# Designing a minibinder for an XRE family regulator

The target is an XRE family transcriptional regulator from Actinomycetes, possibly just one domain of it.

Target sequence: MSSEKKTQTMKPATAAQKLGILLEAAPEEFQNSAISRTDLAELEENPPAWLVDLRANGPHPKQVVAAKLGVSISGLARGEMTESLTTAEISALLQQPPAWLVTERATQHEVREEQIRVKDRDAERARKAAHVARQAAQIEGKPVKEKPRGKNRR

Starting binder sequence: QRRRFIEDSEEAFELAYELLGEDAFEFLERRLGERGARRLMVRLINDDRAARRFQRWFLENAWEDDQ

Backbone model:
């Protein structure tokens, strides 16, 4: 069946990462089967109770732990924090942050401020580029046959 | 409190593997070979912006044809 339409699937571990959950904490059915694009989209659109619970309480995968602690993956590596944590454990850690976490949170805050500045600059450039393109299209495409708005004849 | 780069490539790779995941390494290995995948993983653990771009790209491209 080499020429048949392809059905694409994702490995369970990767799908869990995409969903923001720890694979080992998910139902056995989820852990044991590759998931299709349609089934993954359905989980995202209509998350079942187990998915809602894992997203809220954990234990969380490292990418989510990093996000909730306000640090980068590189920051977790520098702090040697390689464990999955629950939301309660993350909250406790934030109430009494070790020195590495204080440092990494401060660094990540500076990174976010810079990203905001760059994003604002790029959006302005995109708006200017779109404006120039629209101007050029008006000059070239003076409408003679399109829409009533652009009907240049009387 | 100077930020320390993880410069030992073996240590850096093991941390990257533990934090970024086996699937990410296998994805890279299939495309770049073992040496290329290891080098990129080490770079990613030391470059947060690159790691974030890689994660986004990896998750968008991890679909496999089921035949």
């Amino acid at each position: 069946m080499s020429s048949e339409k392809k059905t694409q699937t994702m490995k369970p571990a990767t799908a869990a990462q995409k969903l923001g959950i720890l694979l080992e904490a998910a139902p056995e059915e989820f852990q044991n089967s590759a998931i299709s694009r349609t089934d993954l989209a359905e989980l995202e659109e209509n998350p079942p109770a187990w998915l809602v619970d894992l997203r809220a309480n954990g234990p969380h995968p490292k990418q989510v732990v990093a996000a909730k602690l306000g640090v980068s993956i590189s920051g977790l590596a520098r702090g040697e924090m390689t464990e999955s944590l629950t939301t309660a454990e993350i909250s406790a850690l934030l109430q009494q942050p070790p020195a590495w976490l204080v440092t990494e949170r401060a660094t990540q805050h500076e990174v976010r401020e810079e990203q905001i500045r760059v994003k604002d600059r790029d959006a302005e450039r995109a708006r200017k580029a779109a404006h120039v393109a629209r101007q050029a299209a008006q000059i070239e495409g003076k409408p003679v046959k399109e829409k009533p708005r652009g009907k240049n004849r009387r | 409190q100077r930020r320390r780069f993880i410069e030992d490539s073996e240590e850096a790779f093991e941390l990257a593997y533990e934090l970024l995941g086996e699937d990410a390494f296998e994805f890279l290995e299939r495309r770049l070979g073992e040496r290329g995948a290891r080098r990129l993983m080490v770079r990613l653990i030391n470059d947060d912006r690159a790691a974030r771009r890689f994660q986004r790209w990896f998750l968008e491209n991890a679909w496999e044809d089921d035949q």

All structures and outcomes here are computed, and none has been confirmed by experiment.

## The surface around the target's Ser72 and Ala77

Is the L19E, L20F, E64Q variant a stronger binder? No, it is predicted to be far weaker. In the parent sequence, Leu19 of helix 1 rests against the target's Lys62, Ile73, Leu76, Ala77 and Thr82. Its neighbor Leu20 only grazes the target, and Glu64, in the C-terminal tail, makes a backbone hydrogen bond with the target's Thr9. The variant has no reliable modelled position. A charge on Leu19's largely nonpolar patch is a plausible cause, though the mutations are not separated.

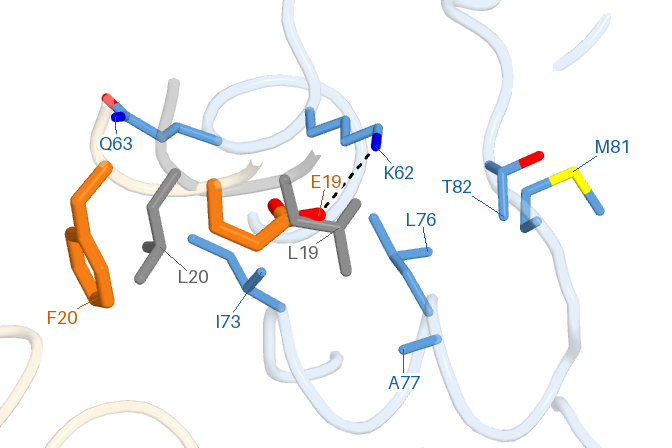
L19E and L20F near the target's Lys62, Ile73, Leu76, Ala77 and Thr82, with old side chains gray, new ones orange and target residues blue. In every panel, a dashed line is a polar contact in that particular model; a bond that most other predictions lack is treated as absent in the text.

Is the L44T variant worth pursuing for binding? No, it is predicted to bind worse. Neither leucine nor threonine at this helix 3 position keeps in touch with the target. Elsewhere, the binder's N-terminal loop gains contacts, but its Leu19 leaves the target's Leu76 and Ala77, and its Glu18 leaves Thr82. Threonine, smaller and less suited to a helix, may unsettle the fold that presents helix 1.

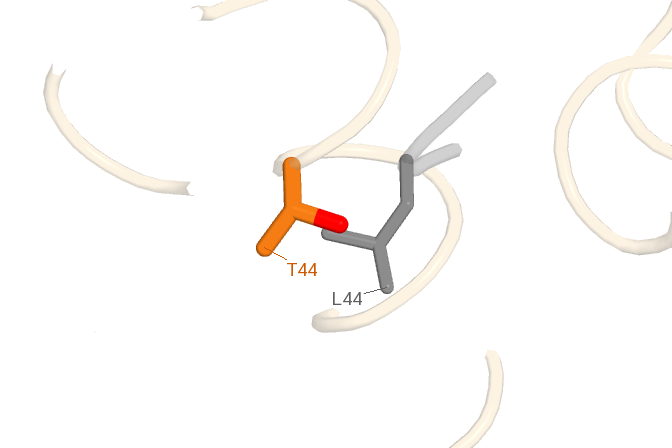
L44T, with no target residue close enough to draw.

Do L20M, D48W and A62M make this binder better? No, the prediction is much worse, and the complex cannot be modelled with confidence. The binder's Leu20 and tail residue Ala62 only brush the target, whereas Asp48, in helix 4, hydrogen-bonds to the target's Ser72. Bulky tryptophan cannot reproduce a carboxylate's bonding, but either methionine could share the blame.

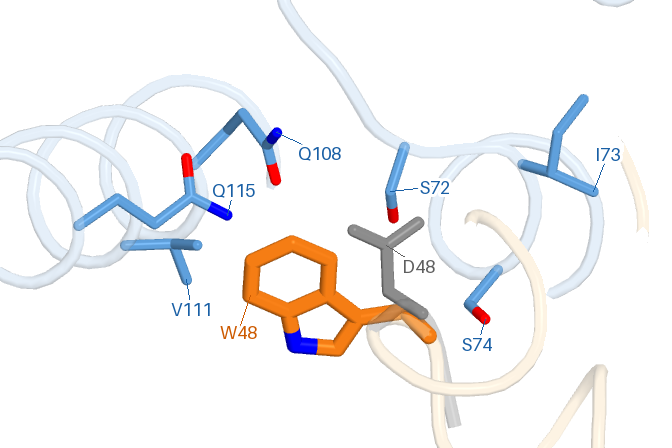
D48W laid onto the earlier design's pose, near the target's Ser72, Ile73, Ser74 and Gln108.

Is the R3E, L15E, R30H variant a stronger binder? No, it is expected to be weaker. The binder's Arg3 (N-terminal loop) and Arg30 (helix 2) lie near like charges, the target's Arg78 and Lys11 respectively, and their replacements make little or no contact. In helix 1, Leu15 skims the target's Ala77 and Thr82, while Glu15 meets Ile73 and hydrogen-bonds to Ser74. The binder shifts, taking its Leu19 off the target's Lys62 and Leu76, which may outweigh any relief from repulsion.

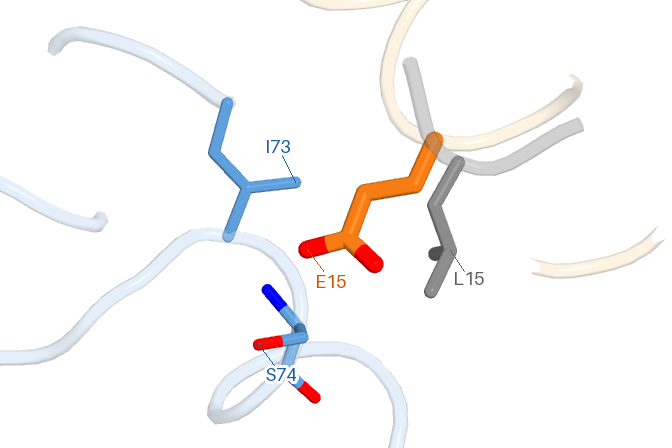
L15E beside the target's Ile73 and Ser74, with the old binder laid onto the new pose.

Is the D48L variant worth pursuing for binding? No, predicted binding falls sharply, leaving no dependable placement on the target. Leucine is close to aspartate in size but cannot accept a hydrogen bond from the target's Ser72. Since this mutation stands alone, it suggests that the binder needs a polar partner here.

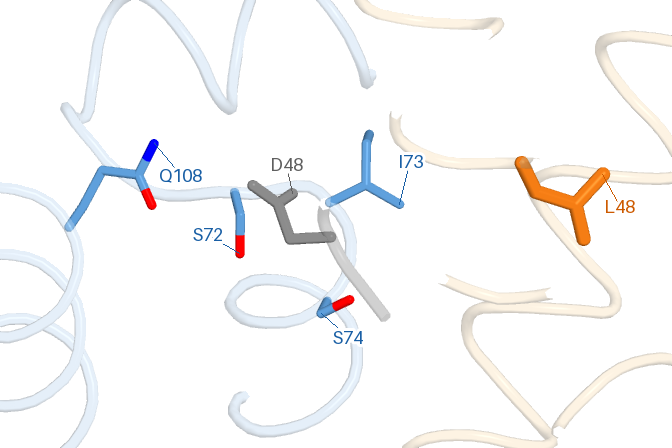
D48L laid onto the earlier design's pose, near the target's Ser72, Ile73, Ser74 and Gln108.

## The surface around the target's Gln17 and Lys18

Do L19R, D48K and L59A make this binder better? No, it is predicted to be far worse, with its placement again uncertain. The mutations put a charge on Leu19's patch, reverse the charge facing the target's Ser72, and shorten Leu59, the helix 4 residue lying against the target's Gln17 and Lys18. Any of the three could contribute.

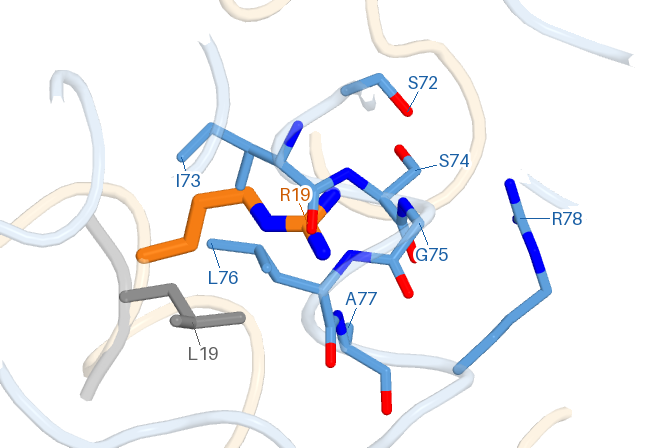
L19R laid onto the earlier design's pose, near the target's Ser72 through Arg78.

Is the L59R variant a stronger binder? No, it is modelled as weaker. Arginine keeps leucine's contact with the target's Lys18 but loses Gln17, and the binder's Leu19 leaves the target's Ile73. New hydrogen bonds from the binder's Arg4 and Asp48 do not compensate. A positive charge beside a lysine is probably unfavorable.

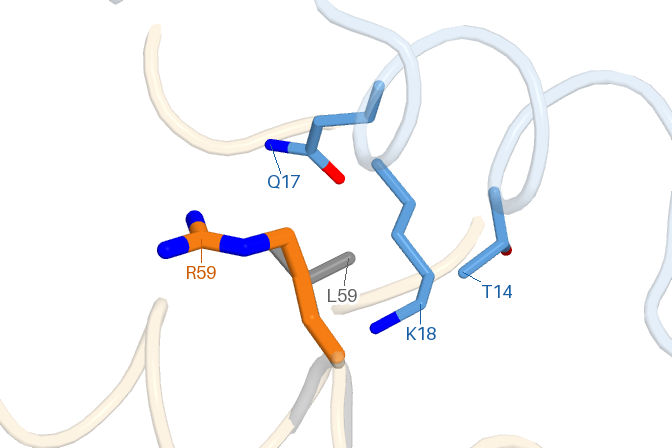
L59R beside the target's Thr14, Gln17 and Lys18.

Is the L59K variant worth pursuing for binding? No, it too is predicted to bind worse. Lysine stays against the target's Gln17 and adds a hydrogen bond to Gln63, but gives up Lys18. Each positive replacement keeps only part of leucine's footprint, suggesting that an uncharged side chain suits this spot.

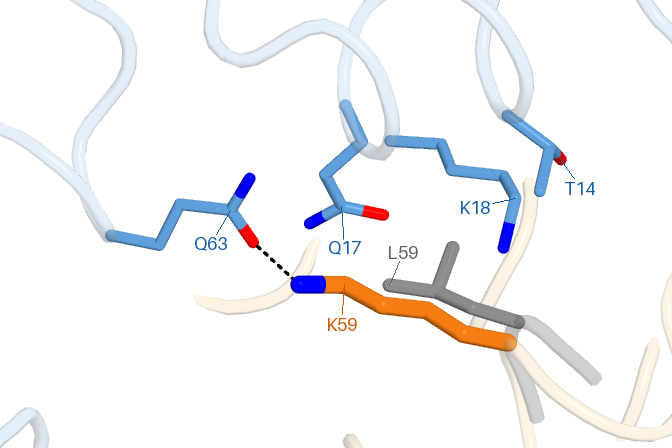
L59K beside the target's Thr14, Gln17, Lys18 and Gln63.

## The target's Thr82, Ser72 and Thr14

Does E18L make this binder better? Yes, in the prediction it does, and the mutation enters the parent sequence. Both glutamate and leucine at this helix 1 position lie against the target's Thr82, so the contacts alone do not explain the gain. Leucine may better suit the threonine's methyl group, while extending the nonpolar surface beside the binder's Leu19.

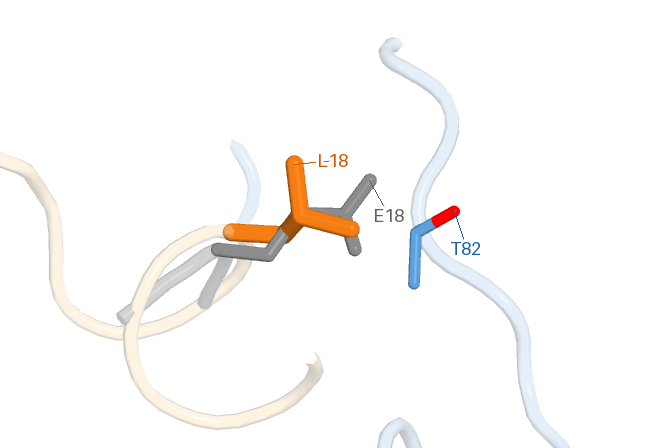
E18L beside the target's Thr82.

Is the D48N variant a stronger binder? No, it is predicted to be weaker. In the updated parent sequence, Asp48 hydrogen-bonds to the target's Ser72 and to both the side chain and backbone of Ser74. Asparagine instead meets the target's Val71 and Gln108 as the binder shifts. New bonds form elsewhere, but the binder's Leu18 loses the target's Thr82. Polarity alone seems insufficient: a carboxylate, with two accepting oxygens, probably holds the serines better than an amide.

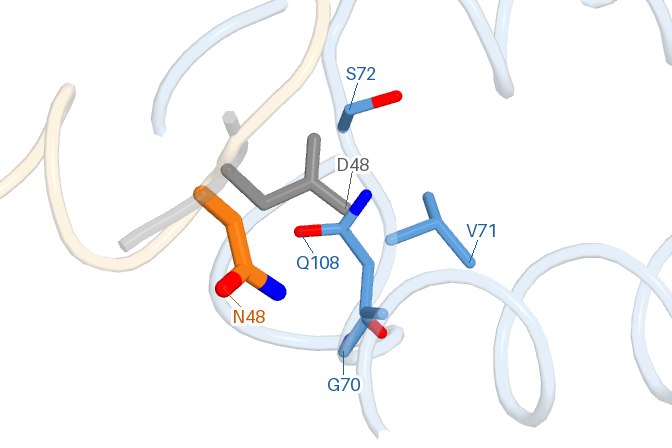
D48N near the target's Gly70, Val71, Ser72 and Gln108, with the old binder laid onto the new pose.

Is the F58H variant worth pursuing for binding? Yes, it is expected to bind better, and it becomes the parent sequence. This helix 4 residue touches the target's Thr14 both before and after. The binder's Ile6, Asp23 and Ala62 gain contacts with the target's Arg78, Ala13 and Met10 respectively, although a few others disappear. A smaller, more polar ring may settle more comfortably by the threonine.

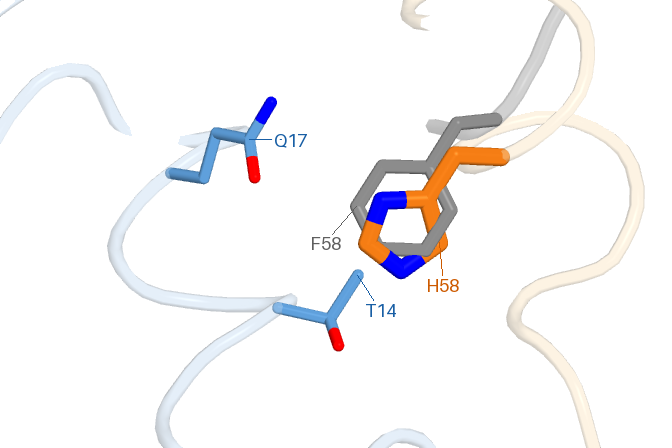
F58H beside the target's Thr14 and Gln17.

Does H58R make this binder better? No, it is predicted to be no different, so histidine stays. Arginine exchanges the contact with the target's Thr14 for a hydrogen bond to Gln17. The binder's Gln55 also bonds to that glutamine, while its Ala62 leaves the target's Thr14. The gains and losses appear to balance.

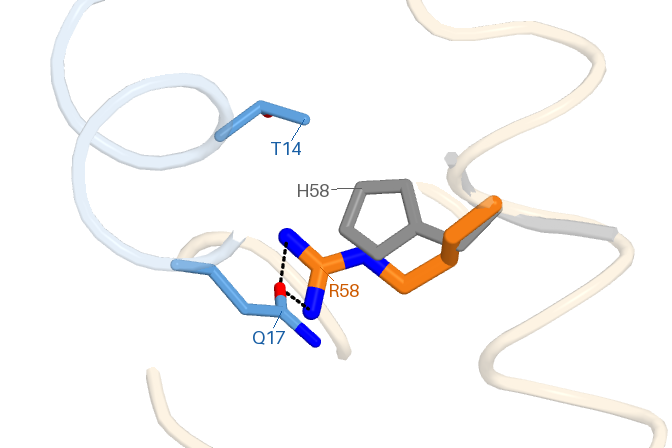
H58R beside the target's Thr14 and Gln17.

## The target's N-terminal strand and the Ala77 patch

Is the D65S variant a stronger binder? No, it is predicted to bind about as well. Asp65, in the binder's tail, hydrogen-bonds to the target's Gln8, whereas the shorter serine hardly reaches Thr7 or Gln8. That bond appears dispensable.

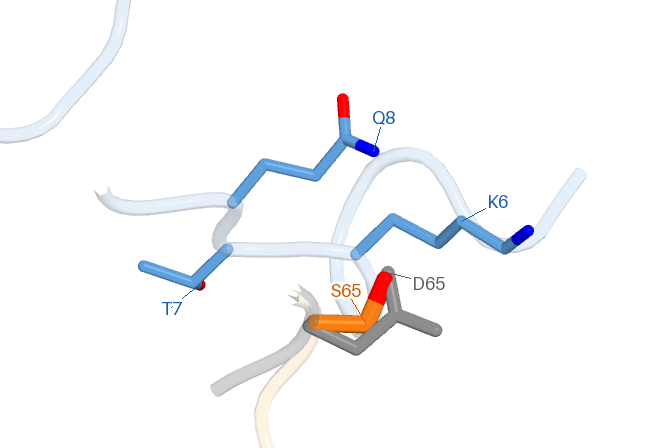
D65S near the target's Lys6, Thr7 and Gln8.

Is the D65Y variant worth pursuing for binding? No, predicted binding is essentially unchanged, and aspartate remains. Tyrosine lies against the target's Gln8 in place of the hydrogen bond, while the binder's Ile6 and Leu15 lose the target's Arg78 and Ala77 respectively. The position seems to tolerate both small and large side chains.

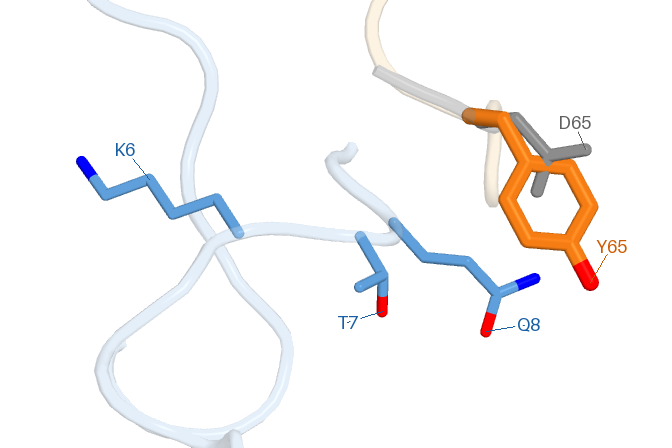
D65Y near the target's Lys6, Thr7 and Gln8.

Do L15V, L19F and L59F make this binder better? No, they are predicted to make it worse. Val15 scarcely reaches the target's Ala77, which Leu15 touches. Phe19 gains the target's Ile73 but loses Thr82, and Phe59 spreads from the target's Lys18 to Thr14 and Gln17. The binder's Ile6 and Ile45 also come off the target's Ala77. All three replacements are nonpolar, so shape may be the problem, though no one mutation can be blamed.

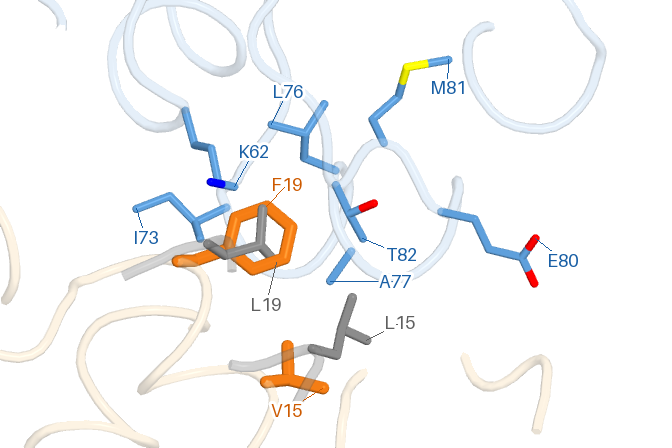
L19F and L15V near the target's Lys62, Ile73, Leu76, Ala77 and Thr82.

Is the I6D, W63Y, D65E variant a stronger binder? Yes, it is predicted to be stronger, and all three mutations join the parent sequence. In the N-terminal loop, Asp6 gives up isoleucine's contacts with the target's Ala77 and Arg78, and the binder's Phe5 takes them over. In the tail, Tyr63 keeps tryptophan's contacts with the target's Gln8, Thr9, Met10 and Arg37, but not Ser36 or Leu40. Glu65 trades the bond to the target's Gln8 for contact with Lys6, whose charge may suit it. The credit belongs to the combination.

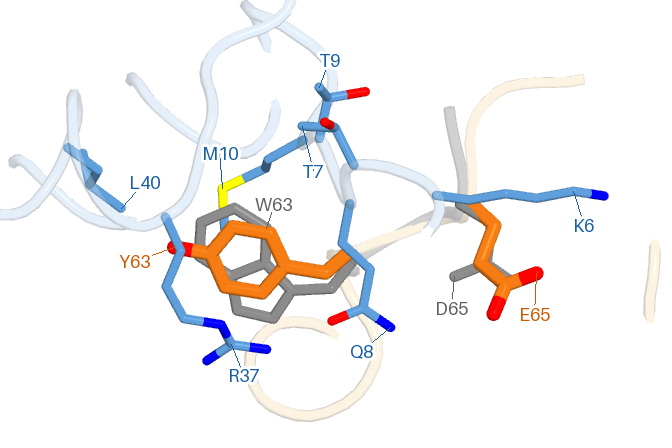
W63Y and D65E near the target's Lys6 through Met10, Arg37 and Leu40.

Is the E64R variant worth pursuing for binding? No, the computed binding is about the same. The backbone hydrogen bond to the target's Thr9 survives the charge reversal, as it does not involve the side chain. Nearby, the binder's Glu65 moves from the target's Lys6 to Gln8, and its Leu59 loses the target's Lys18.

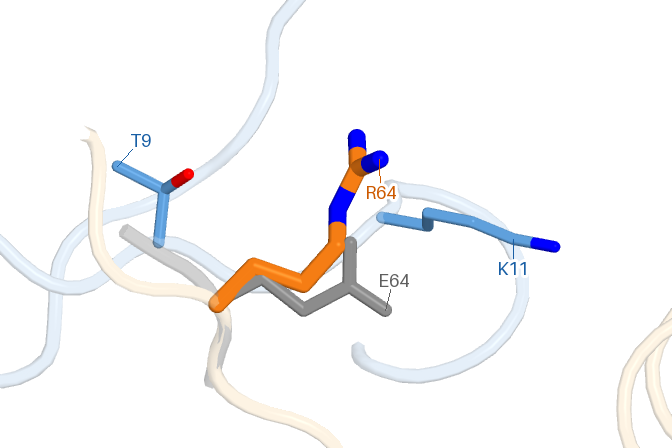
E64R near the target's Thr9 and Lys11.

Does E64T make this binder better? No, it is expected to be no different, and glutamate stays. Threonine also preserves the backbone bond to the target's Thr9, though the binder's Leu59, Ala62 and Glu65 lose some contact. The main chain seems to be what counts here.

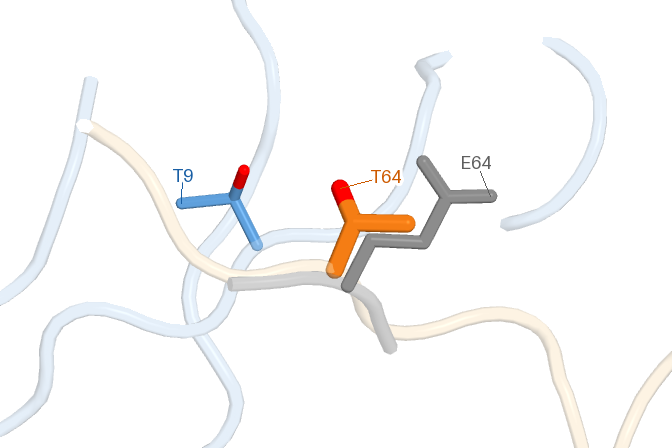
E64T beside the target's Thr9.

## The whole interface

The best design carries I6D, E18L, F58H, W63Y and D65E. It is predicted to bind far better than the starting sequence, with a confidently modelled interface.

Final sequence: QRRRFDEDSEEAFELAYLLLGEDAFEFLERRLGERGARRLMVRLINDDRAARRFQRWHLENAYEEDQ

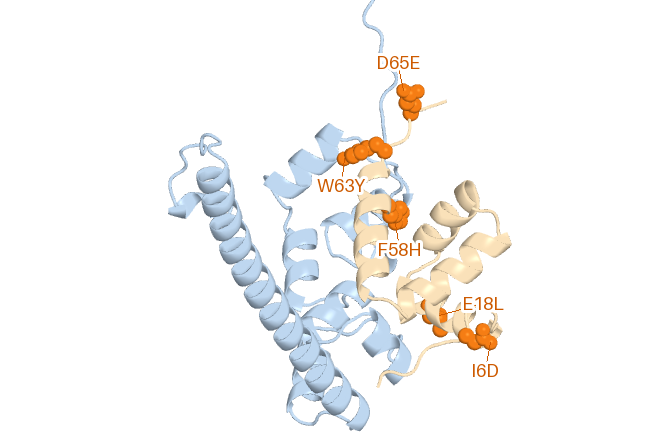
The final complex, with the target pale blue, the binder pale orange and side chains that differ from the start as orange spheres.

The predictions favor leucines at binder positions 18 and 19, covering the target's Lys62, Leu76, Ala77 and Thr82, with the binder's Phe5, Leu15 and Ile45 also gathered around that alanine. They favor aspartate at 48 for the target's Ser72 and Ser74, leucine at 59 for Gln17 and Lys18, and histidine or arginine at 58 near Thr14 and Gln17. The binder's Asp23 and Glu26 form salt bridges with the target's Lys11, although neither is varied.

The modelled tail uses an aromatic residue at 63 and backbone bonds from 64 and 66 to the target's Thr9 and Thr7, with latitude in the side chains at 64 and 65. The predictions argue against replacing the binder's Asp48, putting a positive charge at 59, or changing Leu44 to threonine. Charge at 19 also looks risky, though it appears only alongside other mutations.